# Side-chain changes in a minibinder against a rosid glutaredoxin domain

The most distinctive residue of this site is a cysteine, the second of an adjacent pair, sitting where a loop runs into a helix. It belongs to our target, a glutaredoxin domain-containing protein from rosids.

Target sequence: MEKISNLLEDKPVVIFSRSSCCMSHTIKSLISGYGANPTVYELDEMSNGPEIERALVELGCKPTVPAVFIGQQLIGGANQLMSLQVRNQLASLLRRAGAIWI

The binder is a helical miniprotein of 93 residues.

Starting sequence: SISNLARRARRIAASYTRSSSFEDILKEILNLVISFSPGRAKELEEHYYEFAENVKEFKEEEEEKGEDEERVFKTTKLMISSFADFLVSFVAQ

A model of the two together, with the target as the first chain:
């Protein structure tokens, strides 16, 4: 819990992923397309990746990656983010979090 | 060449319509990329199955919620285009 909070600190958009995950690529591309610069943690490249993964499970992430946080709030995985896109709510959420301007 | 592969994969992705099966379009992209790099077919197939299941779940959830069909279609099209780009980059390494 506190380890996740430290990784989110001062970062408008955080994506936890694995380097070979196709859906993580989709998420990164979508968010970057709005002009955001997401912070990406590739858990398979981090020594504490398993500990972070367990923390994500405790937060209810299924699957554990990709897991997207915007403005310190857990959005969820790829489906939850795509749902925001369908509802035209993703841009305003990114703007409120300070991830994009205008 | 890899740039020709990318162009052809994007063309297949762009051919997705409301009357198309998204699975068929993803499969066409898969088969194109396998033909470029047949030694990686098993890895590529695993990516196809995982991604296709994700798109299926996404579409079923949004349709169940009664979300706007045009927006679901456009978002699905973005996902398919991303798959094309990912598979091409996967074999470019």
């Amino acid at each position: 819990m506190e380890k996740i909070s430290n990784l989110l600190e001062d970062k408008p958009v955080v994506i936890f992923s694995r380097s070979s995950c196709c859906m993580s690529h989709t998420i990164k591309s979508l968010i970057s397309g709005y002009g955001a610069n997401p912070t990406v943690y590739e858990l398979d490249e981090m020594s504490n990746g398993p500990e972070i993964e367990r923390a994500l499970v405790e937060l209810g992430c299924k699957p554990t990656v990709p897991a997207v946080f915007i403005g310190q709030q857990l959005i969820g995985g790829a489906n939850q983010l795509m749902s925001l896109q369908v509802r035209n709510q993703l841009a305003s959420l990114l703007r409120r979090a300070g991830a994009i301007w205008i | 060449s890899i740039s020709n592969l990318a162009r052809r994969a994007r063309r297949i992705a762009a051919s997705y319509t409301r009357s198309s099966s998204f699975e068929d379009i993803l499969k066409e992209i898969l088969n194109l990329v396998i033909s470029f790099s047949p030694g990686r077919a098993k890895e590529l197939e695993e990516h196809y199955y995982e991604f296709a299941e994700n798109v299926k779940e996404f579409k079923e959830e949004e349709e169940e919620k009664g979300e706007d069909e045009e927006r679901v279609f456009k978002t699905t099209k973005l996902m398919i285009s991303s798959f094309a780009d990912f598979l091409v980059s996967f074999v470019a390494q």

The structures and all effects on binding are computed, so treat them as plausible estimates rather than measurements. Each round changes the best design so far, called the reference, and is judged against it.

## Round 1: Asp61, Val83 and Tyr86

The binder takes aspartate in place of Glu61 on helix 3 and, on helix 4, valine in place of Phe83 and tyrosine in place of Phe86. Glu61 grazes target Asn79, Phe83 grazes target Cys22, and Phe86 lies against target Cys21, Cys22 and His25.

In this variant, the predicted hold on the target is far weaker. Val83 makes no lasting contact and Tyr86 loses target Cys21. Poorer coverage of the cysteines may be responsible, though no change is isolated.

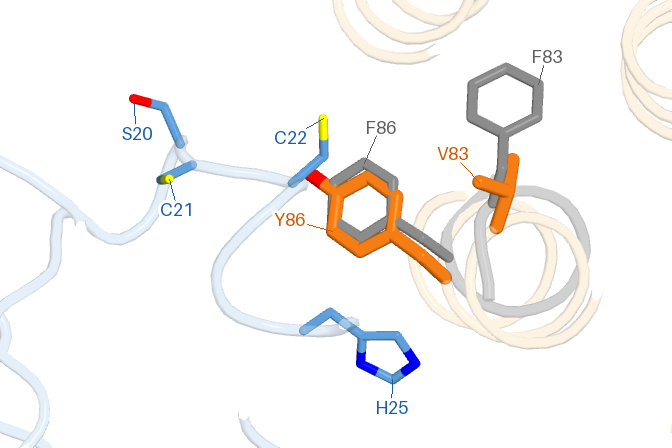
Tyrosine in place of Phe86 and valine in place of Phe83 (old side chains gray, new orange), beside target Cys21, Cys22 and His25 (blue). The close-ups each come from a single predicted structure, whose polar contacts are dashed; only those that persist from model to model count as bonds in the text.

## Round 2: Tyr58, Trp71 and Met83

Here we have tyrosine in place of Phe58 on helix 3, with tryptophan in place of Arg71 and methionine in place of Phe83 on helix 4. Phe58 rests on target Met82 and Val86, Arg71 meets that same valine, and Phe83 brushes target Cys22.

In this model, the trio appears to leave the binder far worse at binding. No reliable pose emerges, so contacts cannot tell us why.

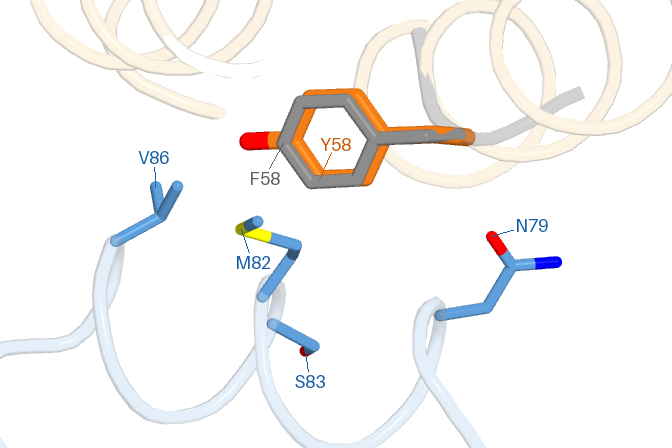
Tyrosine in place of Phe58, with target Asn79, Met82, Ser83 and Val86.

## Round 3: Glu54, Ala67 and Phe71

This round puts glutamate in place of Asn54 on helix 3, alanine in place of Glu67 in the following loop, and phenylalanine in place of Arg71. Asn54 touches target Met23, Glu67 target Val86 and Arg87, and Arg71 target Val86.

Binding is expected to fall sharply relative to the reference. The binder shifts: Phe71 meets target Ser83 and Val86, but Ala67 disengages, Phe58 leaves target Met82 and Val86, and Glu62 loses its hydrogen bond to target Ser83. Unseating Phe58 from that hydrophobic patch is a plausible cost.

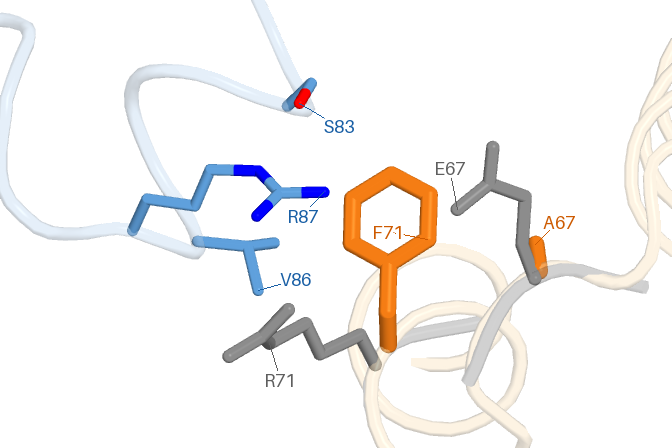
Phenylalanine in place of Arg71 and alanine in place of Glu67 near target Ser83, Val86 and Arg87, with the old binder overlaid on the new pose.

## Round 4: Gly71

Glycine in place of Arg71 removes a binder side chain that leans on target Val86.

If this change were made, binding would probably be about the same. Gly71 hardly reaches the valine, but several other binder residues surround it, which may make the arginine dispensable.

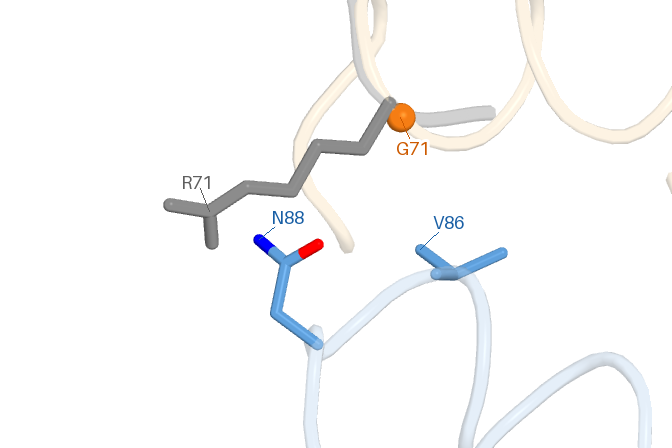
Glycine in place of Arg71, beside target Val86 and Asn88.

## Round 5: His57

Helix 3 receives histidine in place of Glu57, which only skims target Asn79.

In the His57 variant, the computed hold is essentially unchanged. Histidine skims the same residue, so this position seems too peripheral for its charge to matter much.

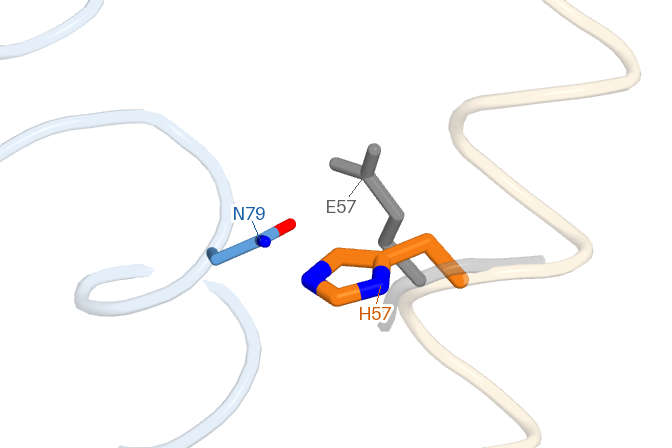
Histidine in place of Glu57, beside target Asn79.

## Round 6: Pro71

Next is proline in place of Arg71, again at the helix 4 contact with target Val86.

In this model, proline appears to leave the binder no better or worse at binding. Its ring keeps the valine contact. Proline usually strains a helix, but may be tolerated this near the helix's start.

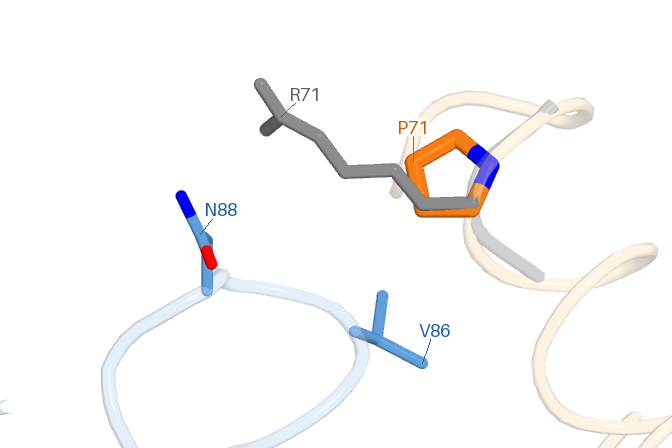
Proline in place of Arg71, beside target Val86 and Asn88.

## Round 7: Val86

The binder gets valine in place of Phe86, whose ring covers target Cys21, Cys22 and His25.

Binding is expected to decrease relative to the reference. Val86 keeps target Cys22 and His25 but misses Cys21, and new contacts nearby from binder His47 and Phe90 do not make up the difference. A broad ring probably spans the polarizable cysteines better than a short, branched side chain.

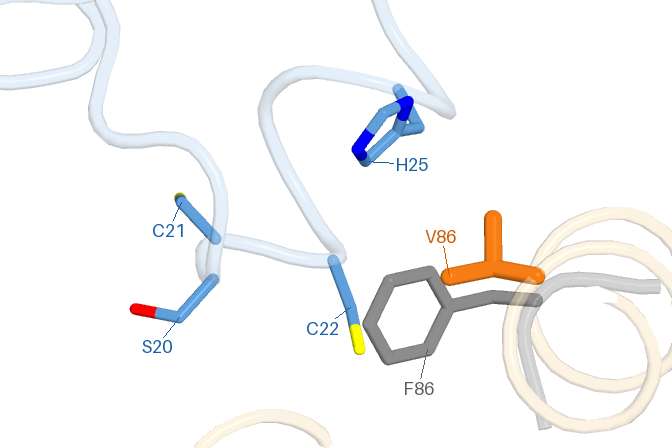
Valine in place of Phe86, with target Ser20, Cys21, Cys22 and His25.

## Round 8: Tyr51

Tyrosine in place of Phe51 adds a hydroxyl to a helix 3 ring that sits against target Cys22 and Met23.

With this change, binding would probably be improved, and the variant becomes the reference. Tyr51 retains both contacts and adds a hydrogen bond to target Thr26. The gain likely comes from finding a polar partner without sacrificing packing.

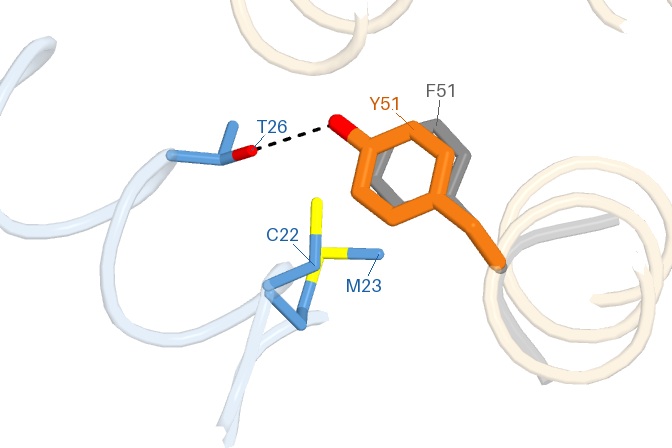
Tyrosine in place of Phe51, with target Cys22, Met23 and Thr26.

## Round 9: Ser14, Glu24 and Glu71

The changes are serine in place of Ala14 on helix 1, glutamate in place of Asp24 on helix 2, and glutamate in place of Arg71. Only Arg71 steadily contacts the target, here at Val86 and Asn88.

In this variant, the predicted hold is about the same. Ser14 and Glu24 stay out of the interface, while Glu71 keeps only target Val86. Even charge reversal seems acceptable at position 71.

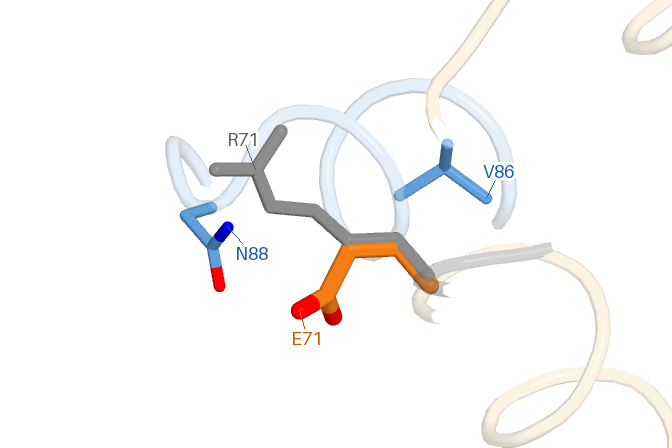
Glutamate in place of Arg71, beside target Val86 and Asn88.

## Round 10: Phe78

Helix 4 takes phenylalanine in place of Leu78, which just reaches target Leu30 and Gln85.

In this model, phenylalanine appears to leave the binder better at binding, and it joins Tyr51 in the reference. The ring settles against target Thr26, Ser29 and Leu30, presumably filling space along that helix that leucine leaves open.

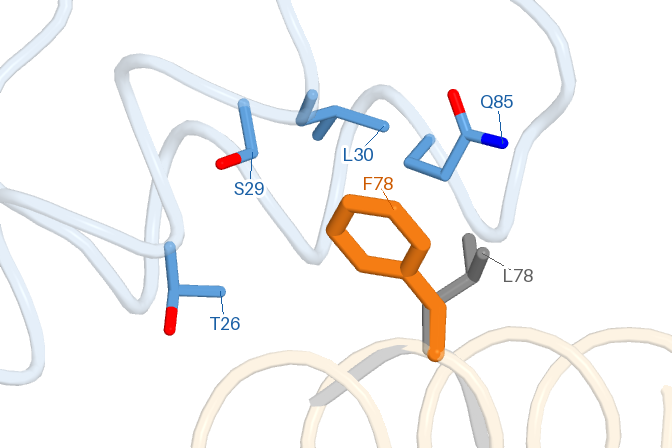
Phenylalanine in place of Leu78, with target Thr26, Ser29, Leu30 and Gln85.

## Round 11: Lys89

Farther along helix 4 comes lysine in place of Ser89, which has no persistent target contact.

Binding is expected to stay level with the reference, so the change is not kept. Lys89 merely brushes target His25, probably too lightly to count.

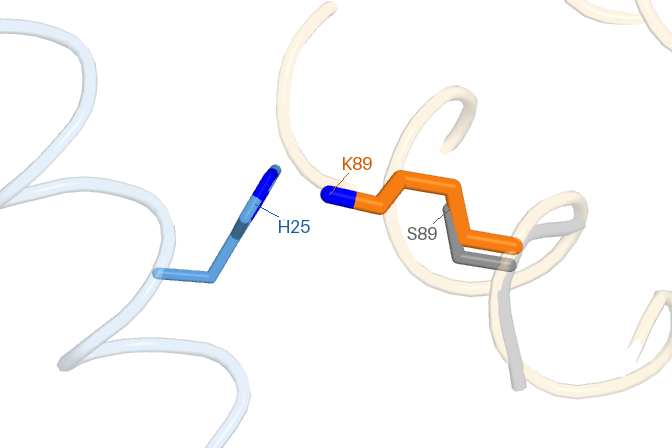
Lysine in place of Ser89, beside target His25.

## Round 12: Leu72

Leucine in place of Val72 lengthens another helix 4 side chain resting on target Val86.

If this change were made, binding would probably be little affected. Leu72 keeps that contact and binder Thr75 picks up target Gln85, but the extra bulk apparently buries little useful surface.

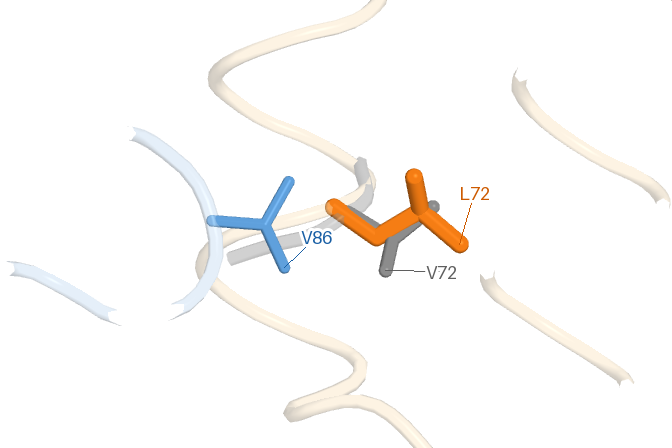
Leucine in place of Val72, beside target Val86.

## Round 13: Asn57, Asp62 and Val67

Helix 3 takes asparagine in place of Glu57 and aspartate in place of Glu62, and the loop takes valine in place of Glu67. Glu57 skims target Asn79, Glu62 hydrogen-bonds to target Ser83 and touches Val86, and Glu67 lies against target Val86 and Arg87.

In this variant, the modelled hold is roughly unchanged. Asp62 forms a salt bridge with target Arg87, and Val67 keeps target Val86. However, binder positions 62 and 65 lose their hydrogen bonds to target Ser83, and Thr75 leaves target Met82. Gains and losses may cancel.

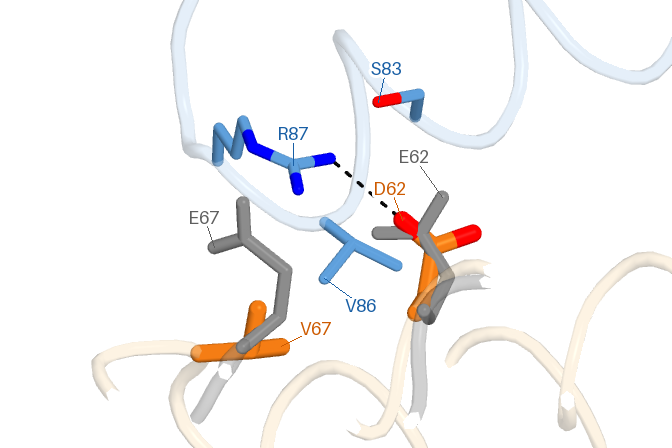
Aspartate in place of Glu62 and valine in place of Glu67, with target Ser83, Val86 and Arg87.

## Round 14: Val51, Leu58 and Gln75

Now we have valine in place of Tyr51, leucine in place of Phe58 and, on helix 4, glutamine in place of Thr75. Tyr51 engages target Cys22, Met23 and Thr26, while the other two share target Met82 and Val86.

In this model, the combination appears to leave the binder far worse at binding. It docks differently, with Val51 on target Val86 and both Leu58 and Gln75 grazing target Asn88. Disturbing both hydrophobic patches together probably undermines the original pose.

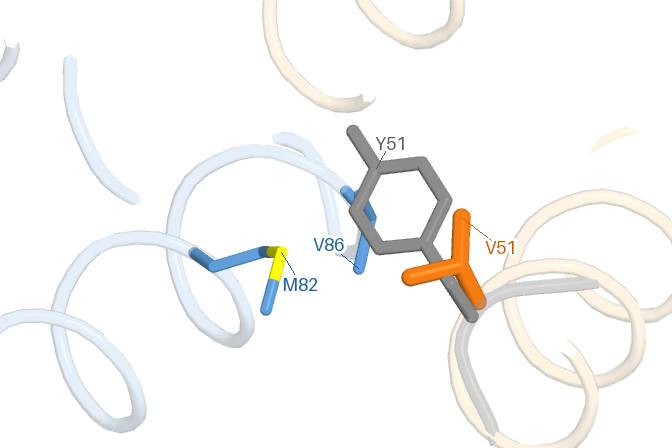
Valine in place of Tyr51 near target Met82 and Val86, with the old binder overlaid on the new pose.

## Round 15: Asp19, Phe51 and Leu78

The binder receives aspartate in place of Ser19, phenylalanine in place of Tyr51 and leucine in place of Phe78. Its Ser19 sits in a loop without stable target contact. Tyr51 engages target Cys22, Met23 and Thr26, and Phe78 covers target Thr26, Ser29 and Leu30.

Binding is expected to drop steeply relative to the reference. Phe51 cannot make the hydrogen bond, Leu78 scarcely reaches target Leu30, and Asp19 remains unengaged. The two reversals likely explain the loss, consistent with rounds 8 and 10.

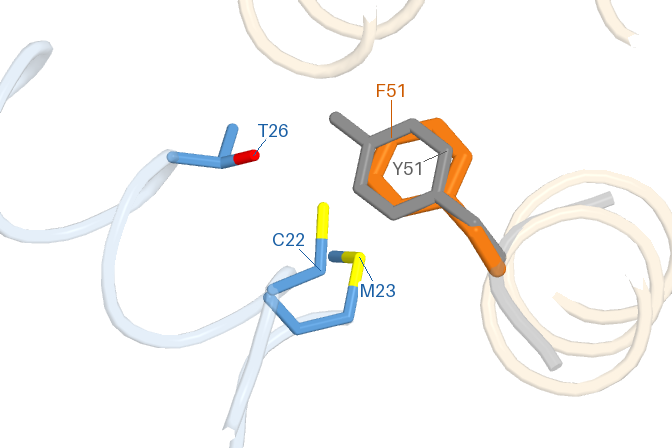
Phenylalanine in place of Tyr51, with target Cys22, Met23 and Thr26.

## Round 16: Gly54, Trp58 and Lys89

This round combines glycine in place of Asn54, tryptophan in place of Phe58 and lysine in place of Ser89. Asn54 touches target Met23, Phe58 rests on target Met82 and Val86, and Ser89 has no steady partner.

With these changes, binding would probably be improved, and all three enter the reference. Trp58 keeps both contacts and extends to target Asn79, while binder Glu67 gains a salt bridge with target Arg87. Gly54 and Lys89 touch the target only lightly. Since lysine alone is neutral in round 11, I suspect the larger ring, perhaps given room by glycine a turn away, but their effects are not separated.

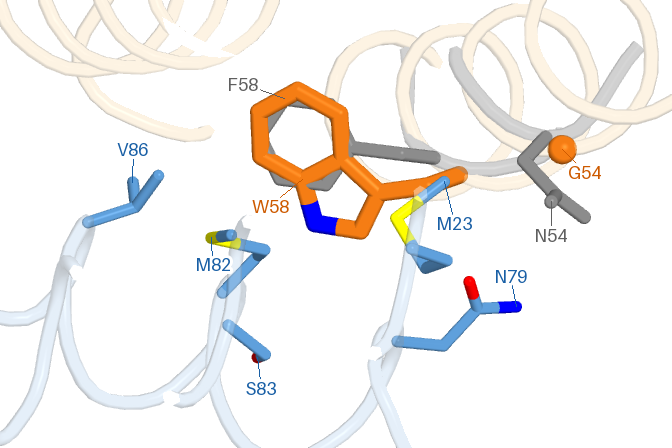
Tryptophan in place of Phe58 and glycine in place of Asn54, with target Met23, Asn79, Met82 and Val86.

## Tyr51, Gly54, Trp58, Phe78 and Lys89 together

The round 16 variant, carrying these five changes, is the best overall. It is predicted to bind far better than the starting design, and its interface is modelled with confidence.

Final sequence: SISNLARRARRIAASYTRSSSFEDILKEILNLVISFSPGRAKELEEHYYEYAEGVKEWKEEEEEKGEDEERVFKTTKFMISSFADFLVKFVAQ

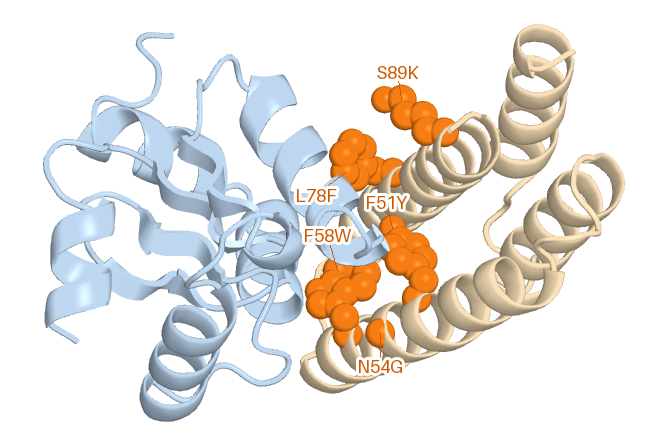
The whole final complex, with the target pale blue, the binder pale orange and side chains that differ from the start as orange spheres.

The predictions favor aromatic side chains at four binder positions. Phenylalanine at 86 covers the target's cysteine pair and His25. Tyrosine at 51 lies on target Cys22 and Met23 while hydrogen-bonding to Thr26, and phenylalanine at 78 covers target Thr26, Ser29 and Leu30. Single changes support each of these three. Tryptophan at 58 spans target Asn79, Met82 and Val86, though it is tested only alongside Gly54 and Lys89.

Around the rings, the best model keeps polar links from binder Ser82 to target Thr26, Glu62 to target Ser83, and Glu67 to target Arg87, none tested alone. Binder positions 57, 71, 72 and 89 look permissive. The predictions argue against smaller aliphatic side chains at 78 or 86, and against combinations that strip the rings from 51 and 58 or pull position 58 off the target's Met82 and Val86.